# Nanobody substitutions against a clostridial VRR-NUC domain

The surface this nanobody covers is helical, formed by a stretch near the target's N-terminus and a second segment much later in the chain. The target is a VRR-NUC domain-containing protein from Clostridia.

Target sequence: MKTMNNREEQEQITVFEWARLQEPTYPELWLMYHIPNGGARSKATAARLKAAVVKAGIPDICLPAPHGGYAALYIELKTPEIKALGVQKGRPSKRQKDVIARLRAHGNCAVVCYGAEEAIKTIKGYLNDEISNCCDNFGA

Starting nanobody: QVQLVESGGGLVQPGGRLRLSCAASGFTFGKSTLQWYRQSPGTERELVAAIFFALNFIDYGDSVKGRFTISRDNAKTTVYLEMNSLKPEDTATYYCSALLDDEQYWGRGTQVTVSS

The two are predicted to dock like this:
Amino acid sequence: MKTMNNREEQEQITVFEWARLQEPTYPELWLMYHIPNGGARSKATAARLKAAVVKAGIPDICLPAPHGGYAALYIELKTPEIKALGVQKGRPSKRQKDVIARLRAHGNCAVVCYGAEEAIKTIKGYLNDEISNCCDNFGA
Amino acid sequence: QVQLVESGGGLVQPGGRLRLSCAASGFTFGKSTLQWYRQSPGTERELVAAIFFALNFIDYGDSVKGRFTISRDNAKTTVYLEMNSLKPEDTATYYCSALLDDEQYWGRGTQVTVSS
């Protein structure tokens, strides 16, 4: 099994650890899950997953709980810019942008978040029905 | 064997201060995400503060942000909660907790009572 981008993986781990820790306050976080849509696989495993309809470009994180008029929250997690460490901001691919647009068109909140802190703030806002503008963070 | 032992609780007047300590042993402290929770009778446990191992990220509950500070001392394998400007609603049993490899470990708790 290959690790993804080490920094991106650390950001994702932090988000899910936070979610685990906050379940007593926000029970719906138990439902939040990572969508398997990439990573290293054997050729045989990859072929079986593709035949079983693994969808490329789908966001990494799903919280399938309705809030604020949205059916679910989807988050594409990217590395933030960290100038002191020379870390460049991650960018969503064209396919990822297309999938996000399609999720939004079907009544979901779908966003790109740059780092765990931004993702956590977004999740809190969503759970408190404080997100009214899920469409503006394509990180251009 | 994992152990988390809280100390520093007690009775304090509103506006007062306390410092909680949690001595940890039996696990890899430096690779753990460390937390303080609290619970009042008849309520669910709530996360007060967490210091995340991977990114030095720290998260606070909204009701304590700006008043409480979590910190860690790896040499002493101890996590701290500095509590300032205490209010009666901060009255609770405070629990130290550690998350390592998807396992969560708990201390036995220390009582904090904020009362005139």

Residues are numbered sequentially along each chain, not by an antibody scheme. The nanobody's CDR2 lies across target R7, Q10, E11, T14, E17 and W18 and reaches E117, I120 and K124. CDR1 and framework residues gather around target L21, while CDR3 meets E17 and R20. All structures here are models, and every effect on binding comes from calculation rather than experiment.

Each design adds nanobody substitutions to the current lead, which at first is the starting sequence.

## L99M + D102Q

In CDR3, L99 rests against target E17, and D102 holds target R20 through a salt bridge and a backbone hydrogen bond. With both replaced, predicted binding is essentially unchanged, and the lead stays. M99 lies against target R20 and L21 instead, while Q102 keeps only the hydrogen bond. The salt bridge may be dispensable, or the methionine may compensate.

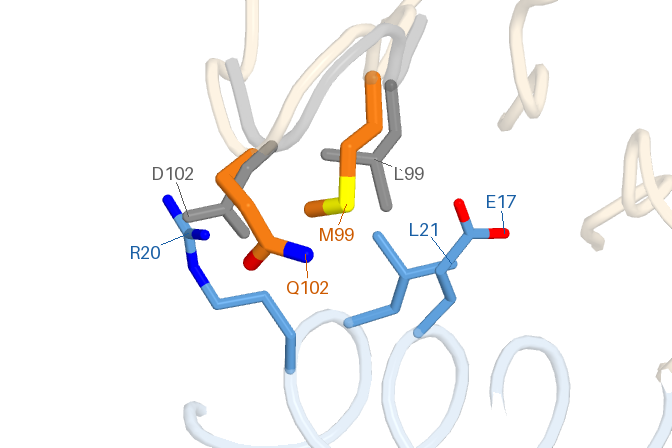
L99M + D102Q near target E17, R20 and L21, with old side chains gray, new ones orange and target residues blue. Throughout, dashed lines are the polar contacts of just the one model drawn; the description keeps to bonds found in a majority of the models.

## L55F + L99D

Nanobody L55 sits among target R7, Q10, E11 and T14, and L99 touches E17. This pair is strongly disfavored by the calculation and is dropped. The model finds no reliable placement for the nanobody, so there are no new contacts to read. A ring may crowd position 55, and aspartate could be repelled by target E17.

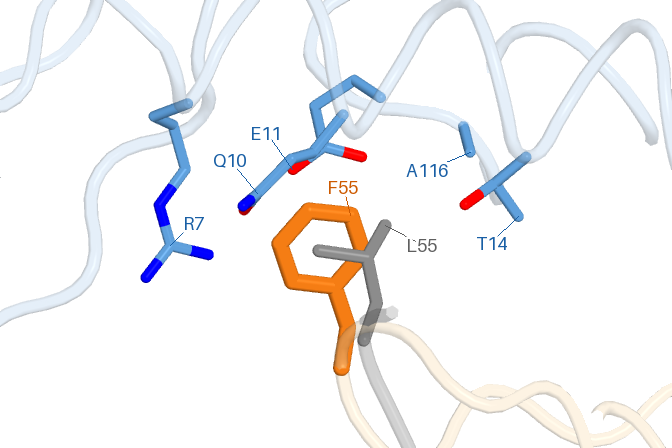
L55F with target R7, Q10, E11, T14 and A116.

## L99V + D102E

These substitutions again replace the nanobody's L99, next to target E17, and D102, paired with target R20. Predicted binding is reduced, so neither is kept. V99 only grazes target E17, R20 and L21, and E102 retains the backbone hydrogen bond without a salt bridge. Framework Y37 also loses its packing against target L21. Since the Q102 design gives up the same bridge harmlessly, valine's short reach is the likelier problem.

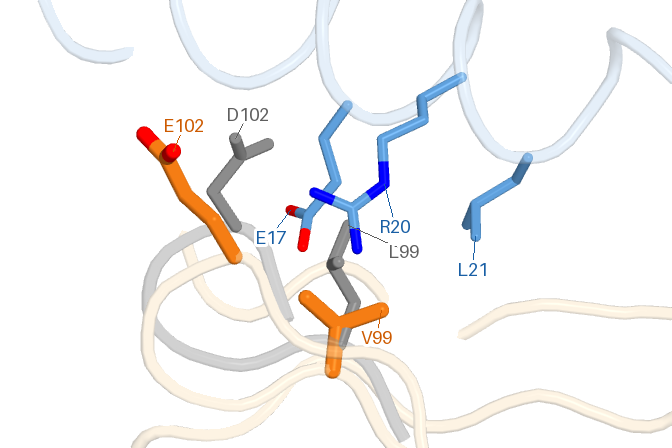
L99V + D102E beside target E17, R20 and L21.

## A50R + F52Q + L99I

Nanobody A50 just brushes target L21, F52 spreads over T14, E17, W18 and L21, and L99 meets E17. The combination is predicted to destabilize the complex severely and is discarded. No dependable binding arrangement emerges. Plausibly, removing the ring and adding a long, charged neighbor spoils the nonpolar patch at target W18 and L21, though I99 may contribute.

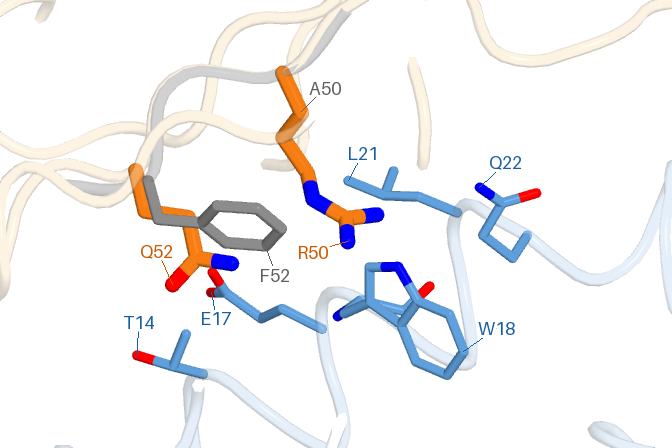
F52Q and A50R, laid onto the earlier design's pose, with target T14, E17, W18, L21 and Q22.

## Q35L + L55D + F57L

In the lead, Q35 contacts target L21, L55 lies among R7, Q10, E11 and T14, and F57 bridges T14, E117 and I120. The three substitutions together are expected to hurt binding and are not carried forward.

L35 still meets target L21, but framework Y37 loses its hold there, and L57 falls short of target I120. D55 gains a hydrogen bond to target T14 while bringing its negative charge close to E11, a repulsion that may outweigh the gain.

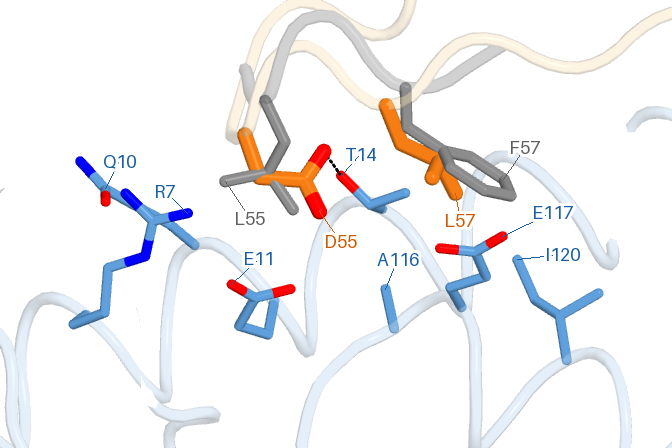
L55D and F57L with target R7, Q10, E11, T14, E117 and I120.

## Q35R + L55F + L99I

The residues replaced here touch target L21 (Q35), the patch from R7 to T14 (L55) and E17 (L99). Predicted binding falls sharply, leaving the lead in place. The complex cannot be modelled with confidence. Both L55F and L99I have appeared in other heavily penalized designs, and arginine seems ill suited to target L21, so all three are suspects.

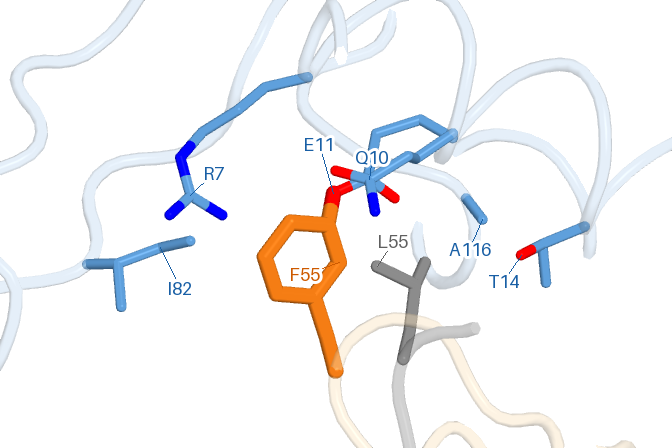
L55F among target R7, Q10, E11 and T14.

## S32H + F53R

Neither S32 in CDR1 nor F53 in CDR2 makes a steady contact with the target. The calculation favors this design, which becomes the current lead. H32 still has no consistent partner, but R53 lies along target E17 and forms a salt bridge with it. Pairing with that acid is the likeliest source of the gain, although an indirect effect of H32 cannot be excluded.

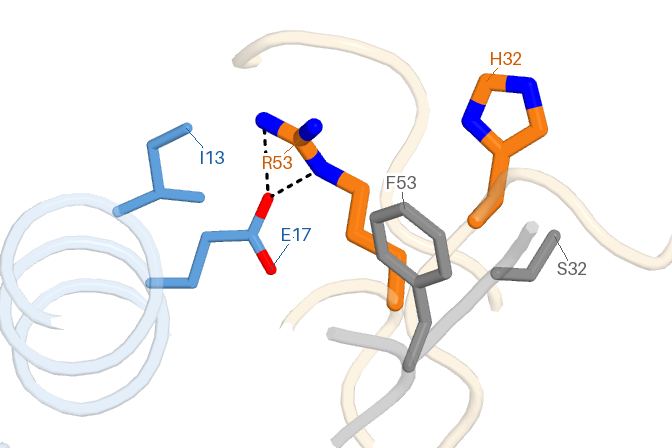
F53R and S32H with target I13 and E17.

## F52M + L55H + F57N

Three hydrophobic CDR2 residues change: F52 over target T14, E17, W18 and L21, L55 against R7, Q10 and E11, and F57 across T14, E117 and I120. The set is predicted to destabilize the complex greatly and is rejected.

M52 reaches the same partners as before, but H55 retains only target E11, now with a hydrogen bond, and N57 scarcely reaches E117. Framework Y37 loses its hydrogen bond to the backbone of target L21. One new polar contact apparently cannot replace so much nonpolar coverage.

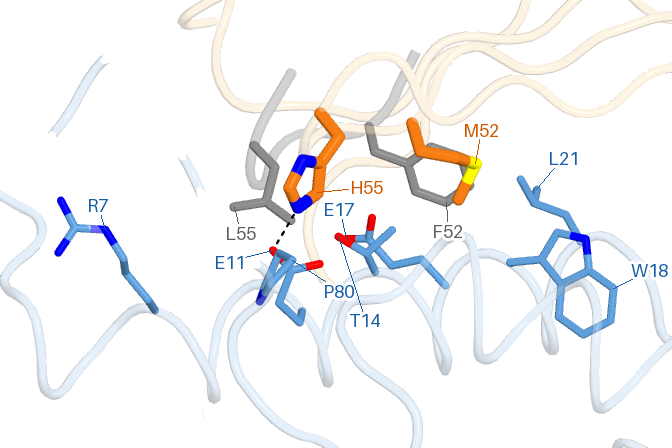
F52M and L55H with target R7, E11, T14, E17, W18 and L21.

## F57L + D102N + Q104L

Nanobody F57 spans target T14, E117 and I120, while D102 and Q104 engage target R20 by a salt bridge and a hydrogen bond, respectively. The calculation shows no clear preference, so the lead is retained. L57 lets go of target I120. N102 makes a backbone hydrogen bond to target R20, and both it and L104 nestle against that arginine. Its long side chain seems to accept packing in place of charge pairing.

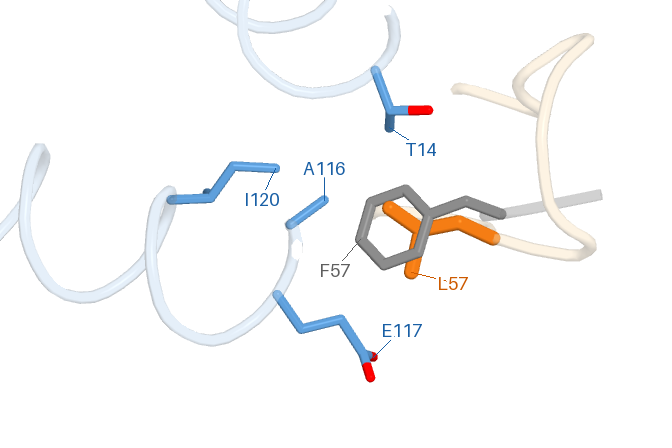
F57L with target T14, A116, E117 and I120.

## R53F + A54L + Q104L

Here the nanobody's R53 is paired with target E17, A54 touches Q10, and Q104 hydrogen-bonds to R20. Predicted binding stays about level, and the substitutions are set aside. F53 hardly meets target E17, but L54 covers both Q10 and I13, and L104 leans on R20. The added nonpolar contact may offset the lost salt bridge.

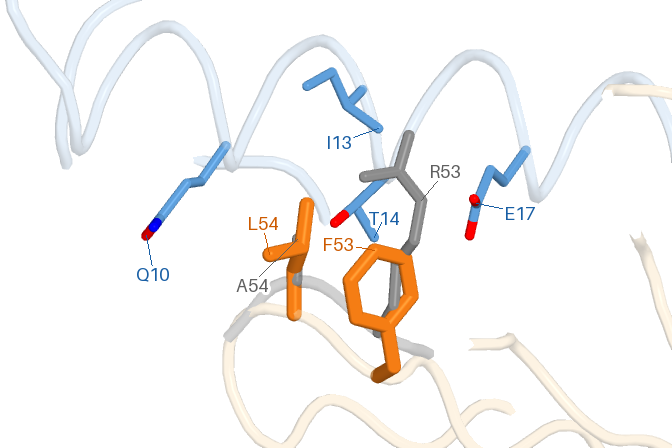
A54L and R53F near target Q10, I13, T14 and E17.

## R53K + F57Y

Two conservative substitutions alter R53, the partner of target E17, and F57, which covers target T14, E117 and I120. They are expected neither to help nor to hurt appreciably, and the lead stands. K53 preserves the salt bridge and Y57 keeps all three contacts, suggesting that either positive side chain and either ring can serve.

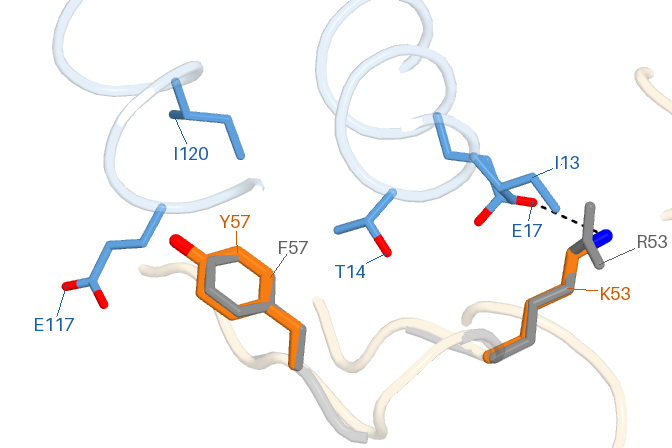
F57Y and R53K with target I13, T14, E17, E117 and I120.

## A54Y + D102N + Q104L

Nanobody A54 reaches only target Q10, while D102 and Q104 make polar contacts with target R20. Predicted binding improves, and this design takes over as the current lead.

Y54 extends across target Q10 and I13, and neighboring L55 regains contact with T14. N102 and L104 both lie against target R20, with N102 adding a backbone hydrogen bond. The same CDR3 pair is neutral alongside F57L, which points toward tyrosine's wider coverage. However, F57L could have masked a benefit from CDR3.

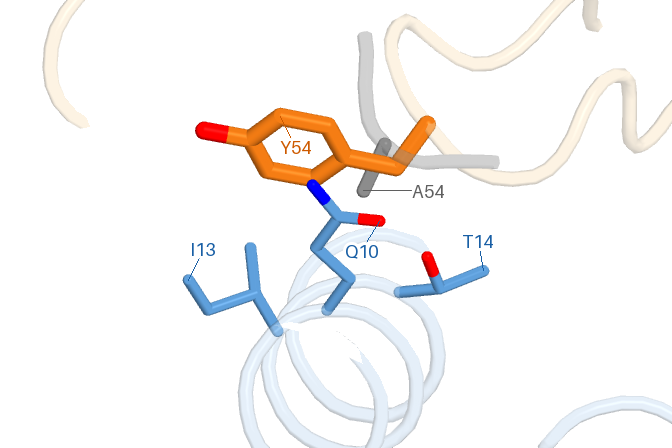
A54Y with target Q10, I13 and T14.

## Y54L + L55V + F57L

In the lead's CDR2, Y54 covers target Q10 and I13, L55 touches R7, Q10, E11 and T14, and F57 spans T14, E117 and I120. Shrinking all three leaves predicted binding about the same, so the lead is kept. L54 and V55 preserve their partners, while L57 keeps only target E117. Nanobody D59 gains a salt bridge to target K124. The loop appears to tolerate smaller side chains that remain hydrophobic.

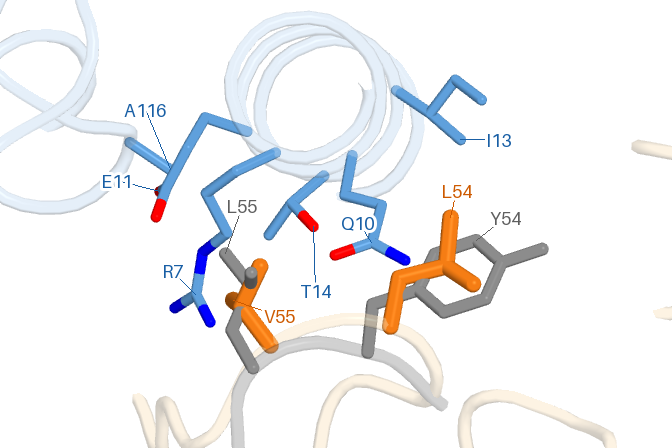
L55V and Y54L with target R7, Q10, E11, I13 and T14.

## A50I + Y54I + F57G

Nanobody A50 sits at the edge of target L21, Y54 lies over Q10 and I13, and F57 contacts T14, E117 and I120. This design is heavily disfavored by the calculation and goes no further. Its position on the target is too uncertain to interpret. Glycine removes a side chain linking the two target segments and may loosen the loop, while isoleucine may be too bulky at position 50.

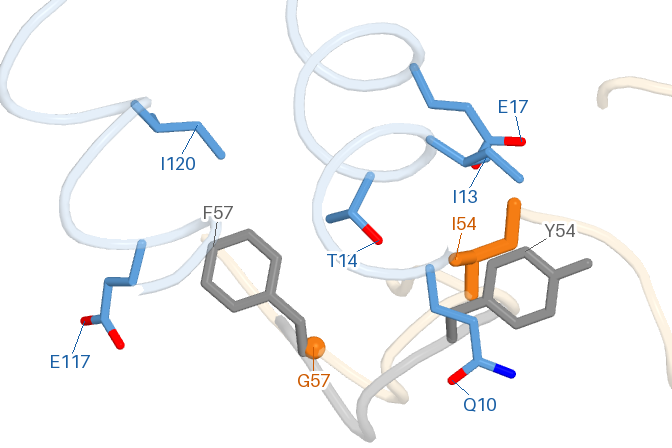
Y54I and F57G, laid onto the earlier design's pose, with target Q10, I13, T14, E17, E117 and I120.

## R53F + Y54A + N102D

These substitutions restore starting residues at R53, which pairs with target E17, Y54, which covers Q10 and I13, and N102, which meets R20. The reversal is expected to hurt binding and is not adopted. F53 has no steady contact, and A54 loses target I13. D102 recovers its salt bridge to target R20 and keeps the other contacts there, so the loss probably arises in CDR2.

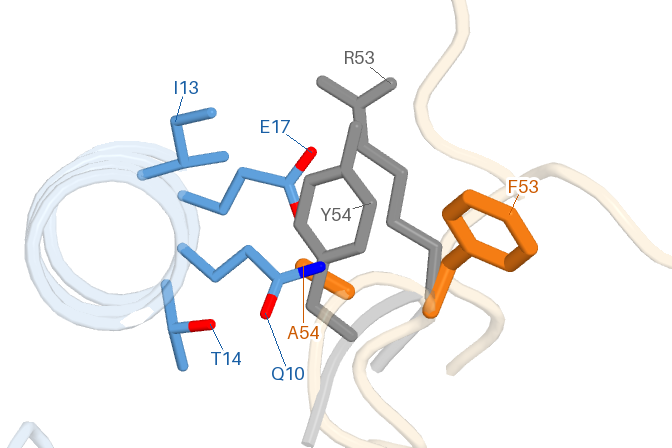
Y54A and R53F beside target Q10, I13, T14 and E17.

## A50N + L55H + L104R

In the lead, A50 skims target L21, L55 fits among R7, Q10, E11 and T14, and L104 rests on R20. Predicted binding is greatly reduced, and the lead remains.

N50 now presses against target L21, while framework Y37 and L47 both lose that residue, as though displaced. H55 hydrogen-bonds to target E11 but gives up R7 and Q10. R104 makes only glancing contact with target R20 and L21, perhaps because the two arginines repel.

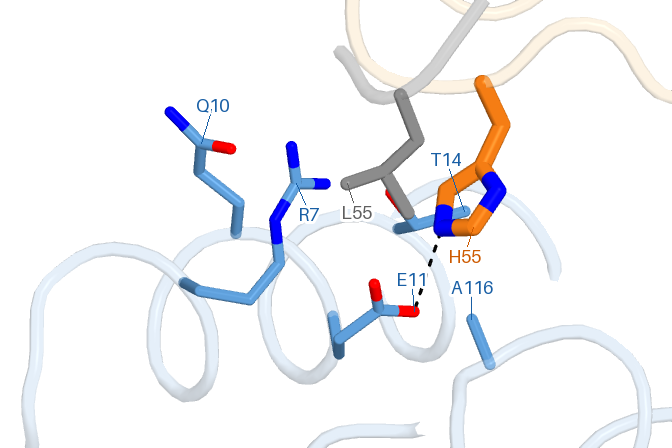
L55H with target R7, Q10, E11, T14 and A116.

## The resulting nanobody

The best design overall carries S32H + F53R + A54Y + D102N + Q104L. Its predicted binding is improved over the start, and its interface is modelled with confidence.

Final sequence: QVQLVESGGGLVQPGGRLRLSCAASGFTFGKHTLQWYRQSPGTERELVAAIFRYLNFIDYGDSVKGRFTISRDNAKTTVYLEMNSLKPEDTATYYCSALLDNELYWGRGTQVTVSS

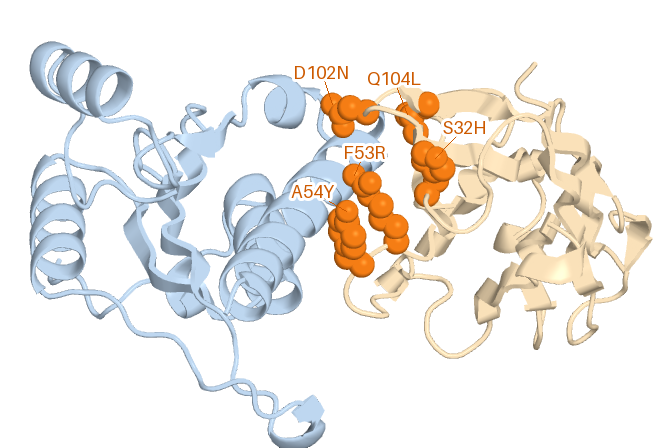
The whole final complex, with the target pale blue, the nanobody pale orange and side chains that differ from the start as orange spheres.

## What this target wants

The predictions favor a largely hydrophobic CDR2 along the target's N-terminal helix. Nanobody F52 covers target W18 and L21. Position 54 suits tyrosine or leucine reaching target I13, and position 55 suits leucine or valine. At position 57, phenylalanine or tyrosine reaches target I120, with leucine tolerated. Arginine or lysine at position 53 pairs with target E17, which also hydrogen-bonds to nanobody T33. Nanobody D59 hydrogen-bonds to target W18, and D59 or D62 can pair with K124.

Around target L21, the models favor retaining nanobody Q35, Y37, L47 and the small A50. Several disfavored designs weaken the Y37 contact. In CDR3, leucine or methionine suits position 99, and N102 with L104 can hold target R20 without a salt bridge.

Because substitutions come in groups, the warnings are inferences. The calculations argue against enlarging position 50, replacing F52, putting a ring or an acid at 55, and using glycine or asparagine at 57. They also discourage aspartate or β-branched residues at 99, and arginine at 35 or 104.